A minibinder against a C-type lectin domain

The target was a C-type lectin domain-containing protein from the snail group Caenogastropoda. Its site combined a stretch of helix with neighbouring loops, and the binder was a helical protein of 92 residues.

Target sequence: MEHVSYLCVFALLFVAANGQQCRDGWTYDAVRGSCYAIPTGAEGNWAEAMGYCSAMSSELAVIESKGEQDFLVNLINKTKASLVHDKDFWIGAVDILEEGVFIWANRLTQVETYFWGQGQPDNAHGRQGCLRMESELGWAWGDGACSSTEYFICEQEAEGR

Starting binder: MSFEDKLRLAKLVKEWIKKKGSSLTREELKVLLSNVGKLDSDDETEAKKEFDKMWKEAKKSSPEYGGPSSDLISPDIVVFFILQALKKLRAK

A model of the two together, with the target as the first chain:
């Protein structure tokens, strides 16, 4: 009797049973081919948020289109009831190489399309350097001190697409 | 050093880290920061304090890399610290 064939069948059934586009607890965006998560039990400064996403084999969210911005606004609004604090959400952009010039830190590419809230950026004094989606701006973008403790959004590529 | 030059250097460092593997040791971070001039040693005591501070922050931001006593950090966090070092070189 071939015990190896039972292991092959089990492995095939396991793969079929787990043919999801995103892992459990992550939200699928078929248009971008991405998975997003807002960890409901974690807050951090920008570097800590980046490290958390890295630990999940992901990155802080990169937003390159209006459709992606709107998708994440909707995700935030669906998640808020599960959060205990009223905070903003870090995303993956910083201006640490040149004041006022933002880059997606993990990708090392310039931000080309911005979704600034009214009156943003307010970095007139050079004290802010990280981008977040802000509650007071209807989740449009604001720049904040990278040391502020906020929620954050992780993103990774979806499986098999 | 122009913005584009700093960005190109950051990309080269990231590619080097990627070819090494998924994590860096404390000594490897020290070498990288020395090469980008972050740990220039006009004052060796101050350079050590700066490195120890950066290492502590990198470990705090690398929770899955063996815990506080481990000699490993996340590659993504290294890129962030390299970008910070390149910003300081522009100011000088």
């Amino acid at each position: 009797m071939e015990h190896v064939s039972y292991l092959c069948v089990f492995a095939l059934l396991f793969v079929a049973a787990n043919g999801q586009q995103c892992r459990d607890g992550w939200t699928y965006d078929a248009v971008r081919g991405s998975c997003y998560a807002i960890p409901t039990g974690a807050e951090g400064n920008w570097a800590e948020a980046m490290g958390y996403c890295s630990a999940m084999s992901s990155e802080l969210a990169v937003i390159e289109s209006k459709g992606e911005q709107d998708f994440l606004v909707n995700l935030i609004n669906k998640t808020k009831a599960s959060l205990v604090h009223d905070k903003d959400f870090w995303i993956g952009a910083v201006d640490i190489l040149e004041e006022g010039v933002f880059i997606w830190a993990n990708r090392l590419t310039q931000v080309e399309t911005y979704f600034w809230g009214q009156g943003q950026p307010d970095n007139a004094h050079g004290r802010q350097g990280c981008l977040r989606m802000e509650s007071e701006l209807g989740w449009a973008w604001g720049d904040g001190a990278c040391s502020s403790t906020e929620y954050f959004i992780c993103e990774q590529e979806a499986e098999g697409r | 050093m122009s913005f584009e030059d700093k960005l190109r250097l950051a990309k080269l460092v990231k590619e080097w880290i990627k070819k090494k593997g998924s994590s860096l040791t404390r000594e490897e971070l020290k070498v990288l920061l020395s090469n980008v001039g972050k740990l220039d040693s006009d004052d060796e005591t101050e350079a050590k304090k700066e490195f120890d501070k950066m290492w502590k922050e990198a470990k705090k931001s690398s929770p899955e890399y063996g815990g506080p006593s481990s000699d490993l950090i996340s590659p993504d966090i290294v890129v962030f610290f390299i970008l910070q070092a390149l910003k300081k070189l522009r100011a000088k």

The target's helix presented Trp46, Ala47, Met50, Gly51 and Ser54, and its loops presented Ile96, Leu97, Ile103, Asn106 and Leu108. The binder met them mainly with its first and fourth helices. Nothing was measured in a lab: all structures were computed, and each effect was called from a model's assessment of the interface. Every round modified the best design so far, the reference, and mutations always name binder residues.

We begin with Phe3Arg + Lys11Arg. In this variant, predicted recognition of the target was poorer. On the binder's first helix, Phe3 had rested against target Leu97, Glu98, Val101, Ile103 and Gln110, and Lys11 against target Leu108. The variant could not be placed reliably. A charge in the largely greasy spot held by Phe3 seems the likelier problem, though the two mutations were not separated.

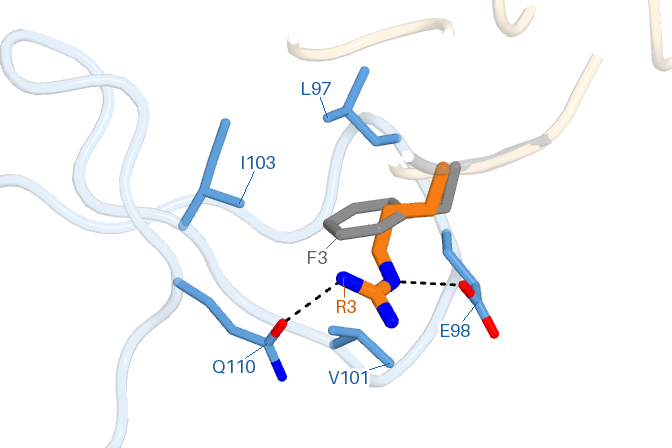
Phe3Arg near target Leu97, Glu98, Val101, Ile103 and Gln110, with the old side chain gray, the new one orange and target residues blue. Dashes in these pictures mark polar contacts in a single prediction; some don't hold up in repeat predictions, and the text doesn't count them.

Next, the Ile77Leu + Arg90Gln variant was predicted to bind the target about as well as the reference. On the fourth helix, Ile77 had touched target Met50 and Gly51, whereas Leu77 touched Ala47. Binder Asp76 lost its hydrogen bond to target Ser54, and loop position 90 made no lasting contact either way. A similarly sized hydrophobe apparently just rearranged the packing, and the starting design stayed.

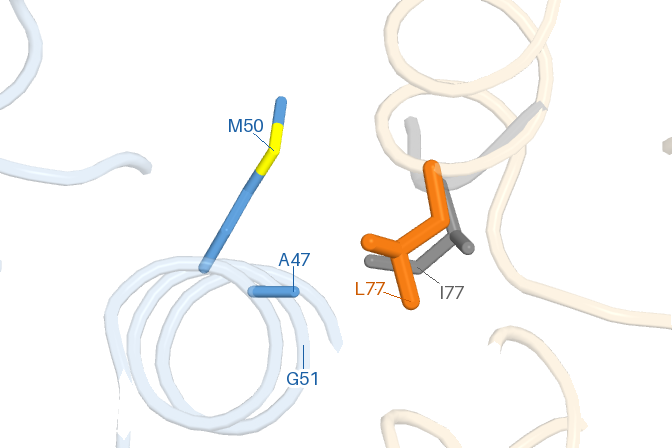
Ile77Leu beside target Ala47, Met50 and Gly51.

In round three, the binder was modified through Tyr65Ala, and its predicted affinity held steady. Neither side chain at this loop position kept contact with the target, which may be why a whole ring could go unmissed. The mutation was not kept.

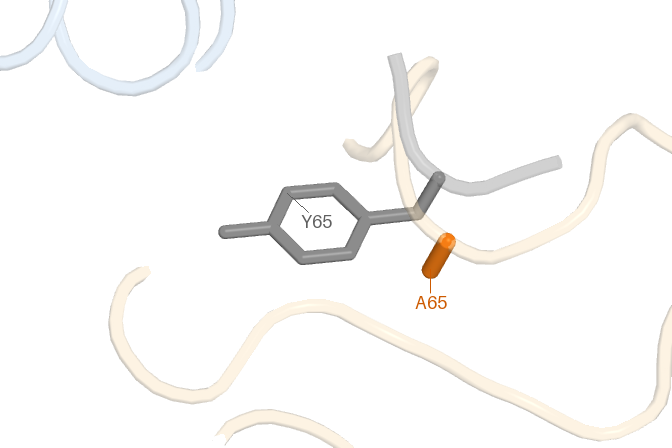
Tyr65Ala, with no target residue near enough to draw.

Under Leu7Phe + Arg90Met, predicted affinity went down sharply. Leu7, on the first helix, had lain against target Leu97 and Leu108, and the variant had no dependable bound arrangement. Since binder position 90 had been out of contact, I suspect the larger, stiffer ring crowded a space that suited leucine.

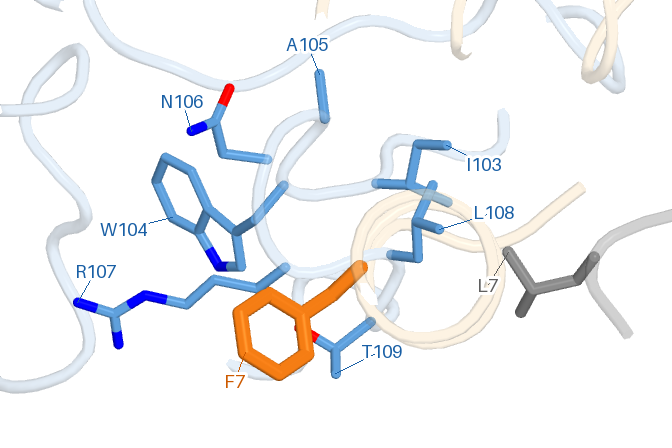
Leu7Phe near target residues Ile103 through Thr109, with the variant laid onto the earlier pose.

Bearing Ile77Met + Lys87Arg, the binder was predicted to bind more strongly. Met77 kept contact with target Met50 but left Gly51, and Arg87, further along the fourth helix, lay on target Ile96 as the lysine had. Binder Phe80 now reached target Met50 too. Flexible methionine may have let this patch settle more snugly, but the contacts changed little and neither mutation can claim the credit alone. The pair became the reference.

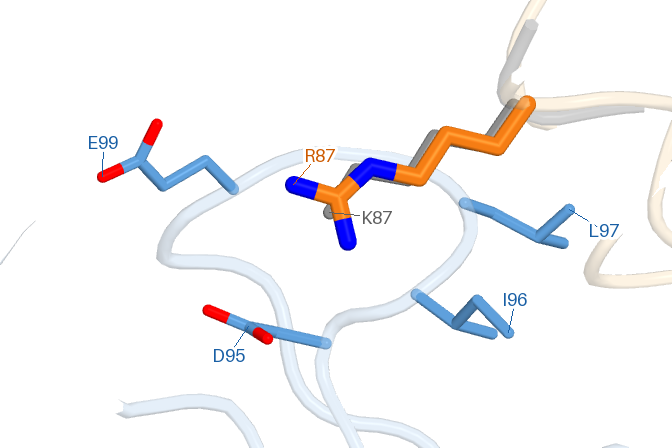
Lys87Arg beside target Asp95, Ile96, Leu97 and Glu99.

In the Leu83Ala variant, predicted recognition was much poorer. Leu83 had projected from the fourth helix into a cluster of target Ile96, Leu97, Ile103 and Leu108, and alanine reached only Ile96. New hydrogen bonds from binder Lys6 and Lys14 did not make up for it. This was a lone mutation, and it probably left a cavity in the middle of the hydrophobic interface.

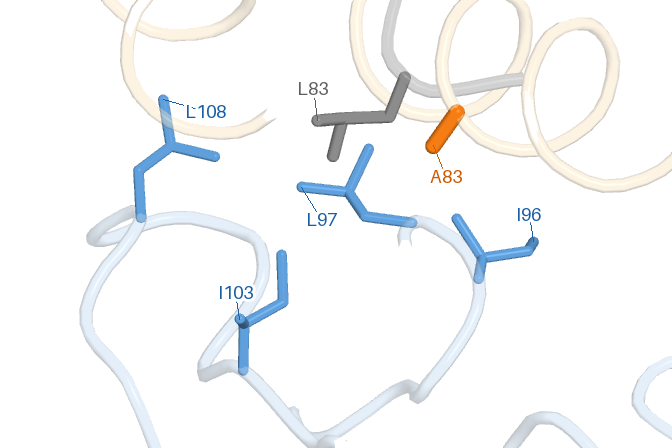
Leu83Ala among target Ile96, Leu97, Ile103 and Leu108.

The Asp76Pro variant, in round seven, was predicted to bind the target better. Asp76 had hydrogen-bonded to target Ser54 and Asn106, while proline simply rested on Ser54. At the other end of the fourth helix, binder Arg87 gained a salt bridge to target Asp95 and contacts with Leu97 and Glu99. Proline often suits the start of a helix and avoids the cost of stripping water from a charge, so either effect might have outweighed the lost bonds. Pro76 joined the reference.

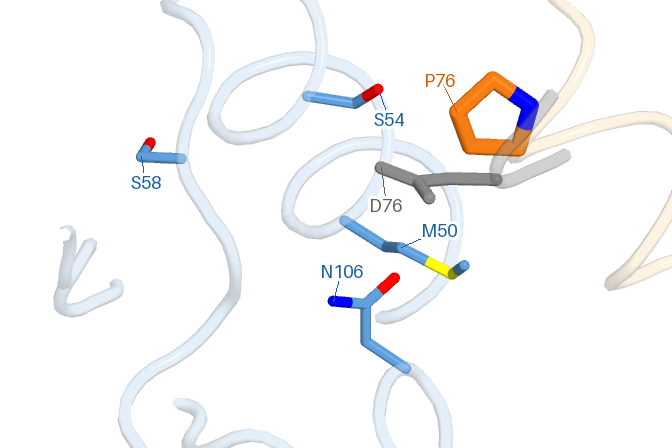
Asp76Pro near target Met50, Ser54, Ser58 and Asn106.

It was through Phe3Tyr + Arg87Tyr that the binder was modified next, and its predicted affinity fell steeply. Phe3 had occupied its patch around target Val101 and Ile103, and Arg87 had held target Asp95 through both a salt bridge and a backbone hydrogen bond. The binder now sat differently, with neither tyrosine in lasting contact. An added hydroxyl at one position or the missing charge at the other could have been responsible.

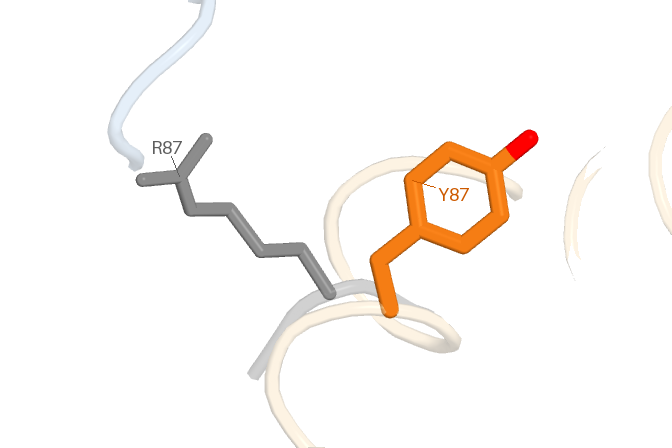
Arg87Tyr, with the old binder laid onto the new pose and no target residue near enough to draw.

Under Lys14Ser + Phe80Leu, predicted affinity dropped a long way. Lys14, on the first helix, had bonded to the backbone of target Asn106 and lain across Leu108, which serine only grazed. Phe80, on the fourth, had covered target Trp46, Ala47, Met50 and Ile96, while leucine retained just Ala47. Binder Arg87 also lost its salt bridge. Both replacements were probably too small for the job, though their shares are unknown.

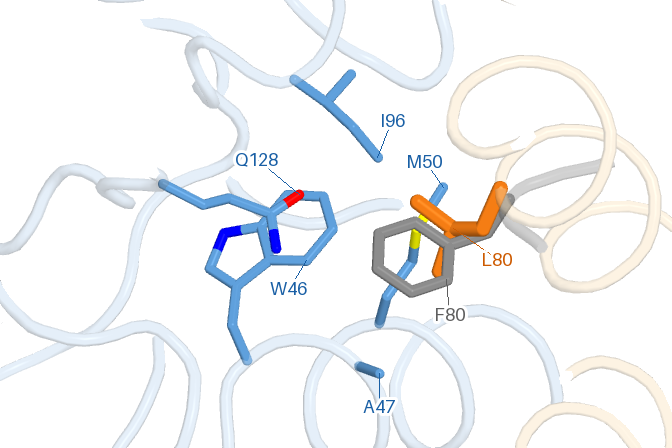
Phe80Leu near target Trp46, Ala47, Met50, Ile96 and Gln128.

Carrying Lys14Ile + Arg87His, the binder was expected to bind less strongly. Ile14 still touched target Leu108 but had no amine to offer the Asn106 backbone. His87 touched target Leu97 and bonded to its backbone, but gave up Asp95, Ile96 and Glu99. At both positions, length and a polar, positively charged tip seem to have been useful. The reference stood.

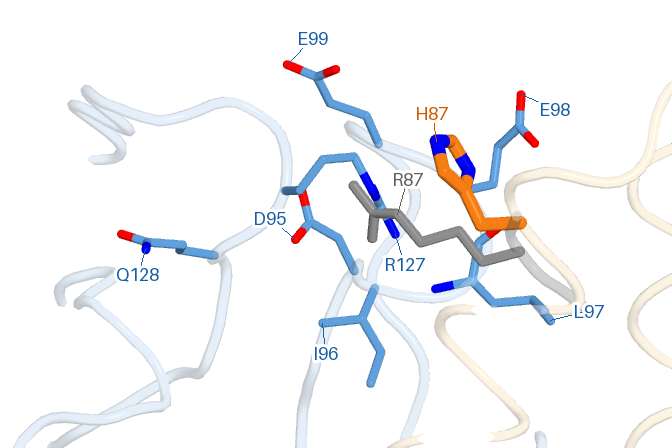
Arg87His near target Asp95 through Glu99, Arg127 and Gln128.

In the Leu83Asn + Gln84Lys variant, predicted recognition was far poorer. Leu83 had nestled among target Ile96, Leu97 and Leu108, with its neighbour Gln84 against Ile96, and no trustworthy complex emerged without them. A polar amide is a poor match for those hydrocarbon side chains. That reading fits the earlier alanine result, although the new lysine may have contributed.

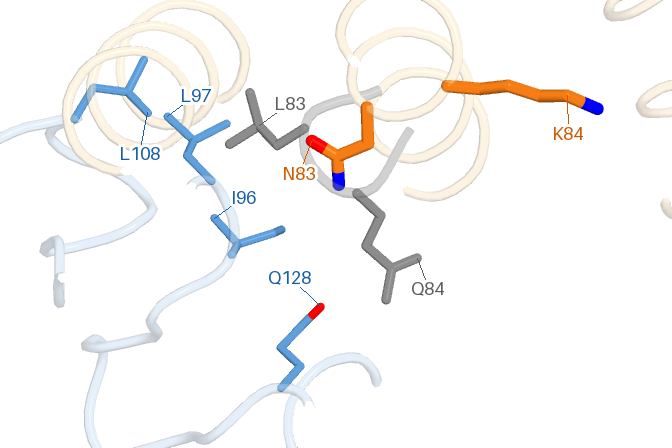
Leu83Asn + Gln84Lys near target Ile96, Leu97, Leu108 and Gln128, with the variant laid onto the earlier pose.

The Ala10Ser + Arg87Lys variant was predicted to bind the target much worse. Ala10, on the first helix, had sat against target Leu108, and Arg87 had engaged the loop around target Asp95. The variant's placement was too uncertain to read contacts from. Lysine keeps the charge but lacks arginine's broad hydrogen-bonding head. Still, the starting binder had docked with Lys87, so a serine hydroxyl pressed against leucine may well have mattered too.

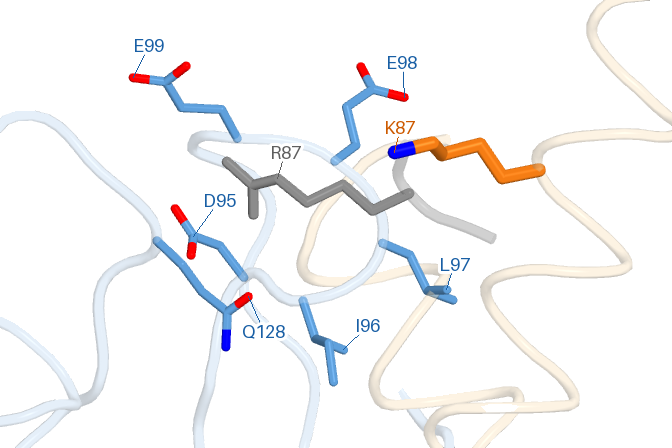
Arg87Lys near target Asp95 through Glu99 and Gln128, with the variant laid onto the earlier pose.

Round thirteen modified the binder through Tyr65Ala + Met77Phe, and its predicted affinity rose. In the current reference, Met77 touched target Ala47, Met50 and Gly51, and Phe77 covered the same residues. Binder Lys14 gained a further hydrogen bond to target Asn106. Position 65 remained out of contact, and Tyr65Ala alone had been neutral earlier, which points to the phenylalanine. A flat ring plausibly fits the shallow surface left by alanine and glycine. Both mutations were carried forward.

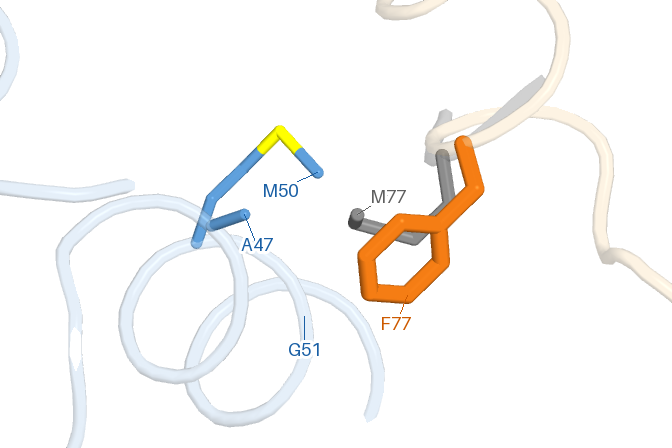
Met77Phe beside target Ala47, Met50 and Gly51.

Under Pro76Gln + Phe77Met, predicted affinity went down. Where proline had only touched target Ser54, glutamine hydrogen-bonded to both Ser54 and Asn106. But Met77 kept only target Met50 from the ring's footprint, and binder Lys14 lost its extra bond to target Asn106. New hydrogen bonds apparently could not offset trading rigid side chains for flexible ones.

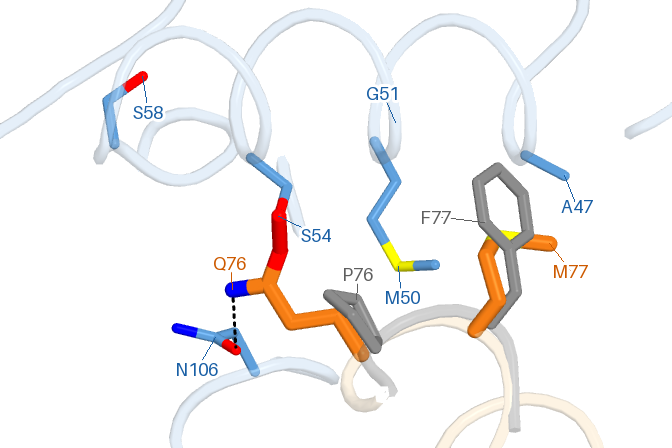
Pro76Gln + Phe77Met near target Ala47, Met50, Gly51, Ser54, Ser58 and Asn106.

With Val31Glu + Pro76Gln, the binder was expected to bind less strongly than the reference. Position 31, on the second helix, had no lasting target contact before or after. Gln76 touched target Met50 and bonded to Ser54, while binder Phe80 lost target Ala47 and binder Lys14 again lost its extra bond. Two setbacks sharing Gln76 suggest that proline suited this spot better, though Glu31 could have disturbed the binder's own fold.

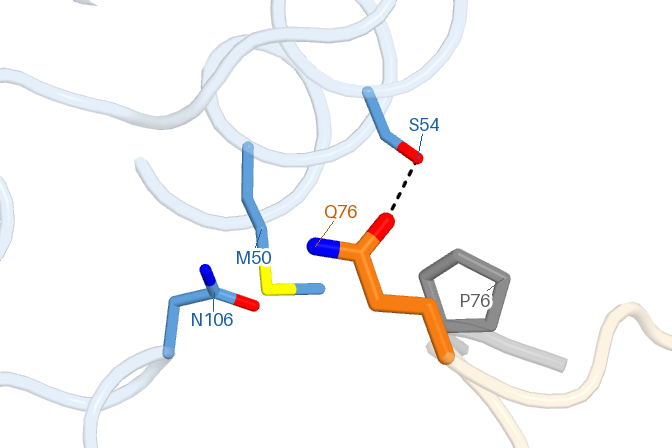
Pro76Gln near target Met50, Ser54 and Asn106.

In the Thr45Glu variant, predicted recognition was intact. Neither side chain at this third-helix position engaged the target, so the added charge presumably had little to act on. The reference was retained.

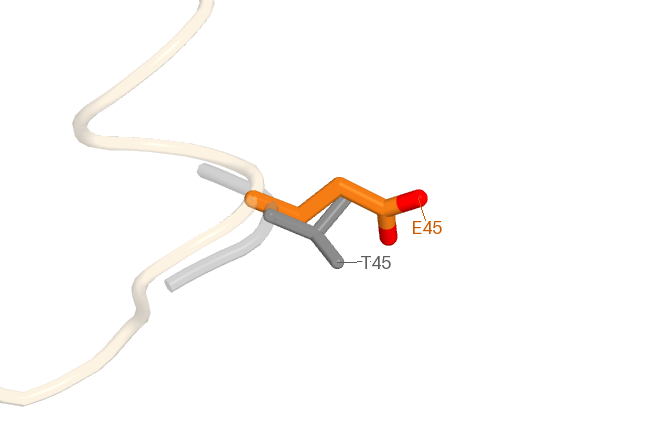
Thr45Glu, with no target residue near enough to draw.

The best design overall was therefore the one from round thirteen, differing from the start by Tyr65Ala + Asp76Pro + Ile77Phe + Lys87Arg. It was predicted to bind far better than the starting binder, with a confidently modelled interface.

Final binder: MSFEDKLRLAKLVKEWIKKKGSSLTREELKVLLSNVGKLDSDDETEAKKEFDKMWKEAKKSSPEAGGPSSDLISPPFVVFFILQALRKLRAK

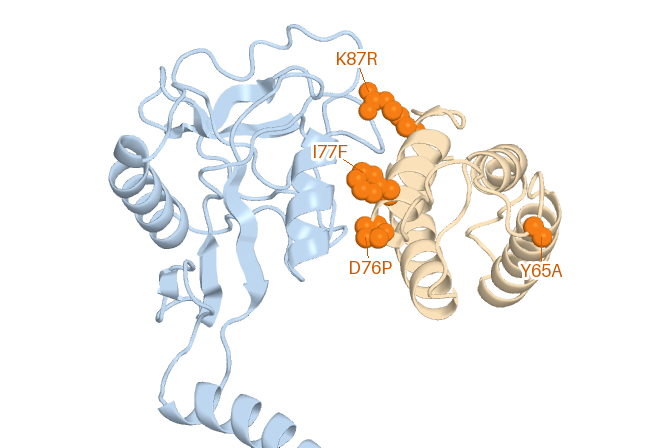
The final complex, with the target pale blue, the binder pale orange and side chains that differ from the start as orange spheres.

So what does this target want? The predictions favor a closely fitted hydrophobic face. On the binder's fourth helix, that means leucine at 83 for target Ile96, Leu97 and Leu108, phenylalanines at 77 and 80 over the target helix around Ala47 and Met50, and proline at 76 against target Ser54. On the first helix, they favor keeping Phe3, Leu7 and Ala10 against the target's greasy loop residues. At the edges they favor long, positive side chains, with binder Lys14 reaching target Asn106 and binder Arg87 pairing with target Asp95.

The evidence is cleanest for binder positions 76 and 83, since the other preferences rest on paired mutations. With that caution, the predictions argue against shrinking 80 or 83, enlarging 7, putting polar groups at 3, 10 or 83, shortening 14 or 87, and giving up Pro76 merely to add hydrogen bonds.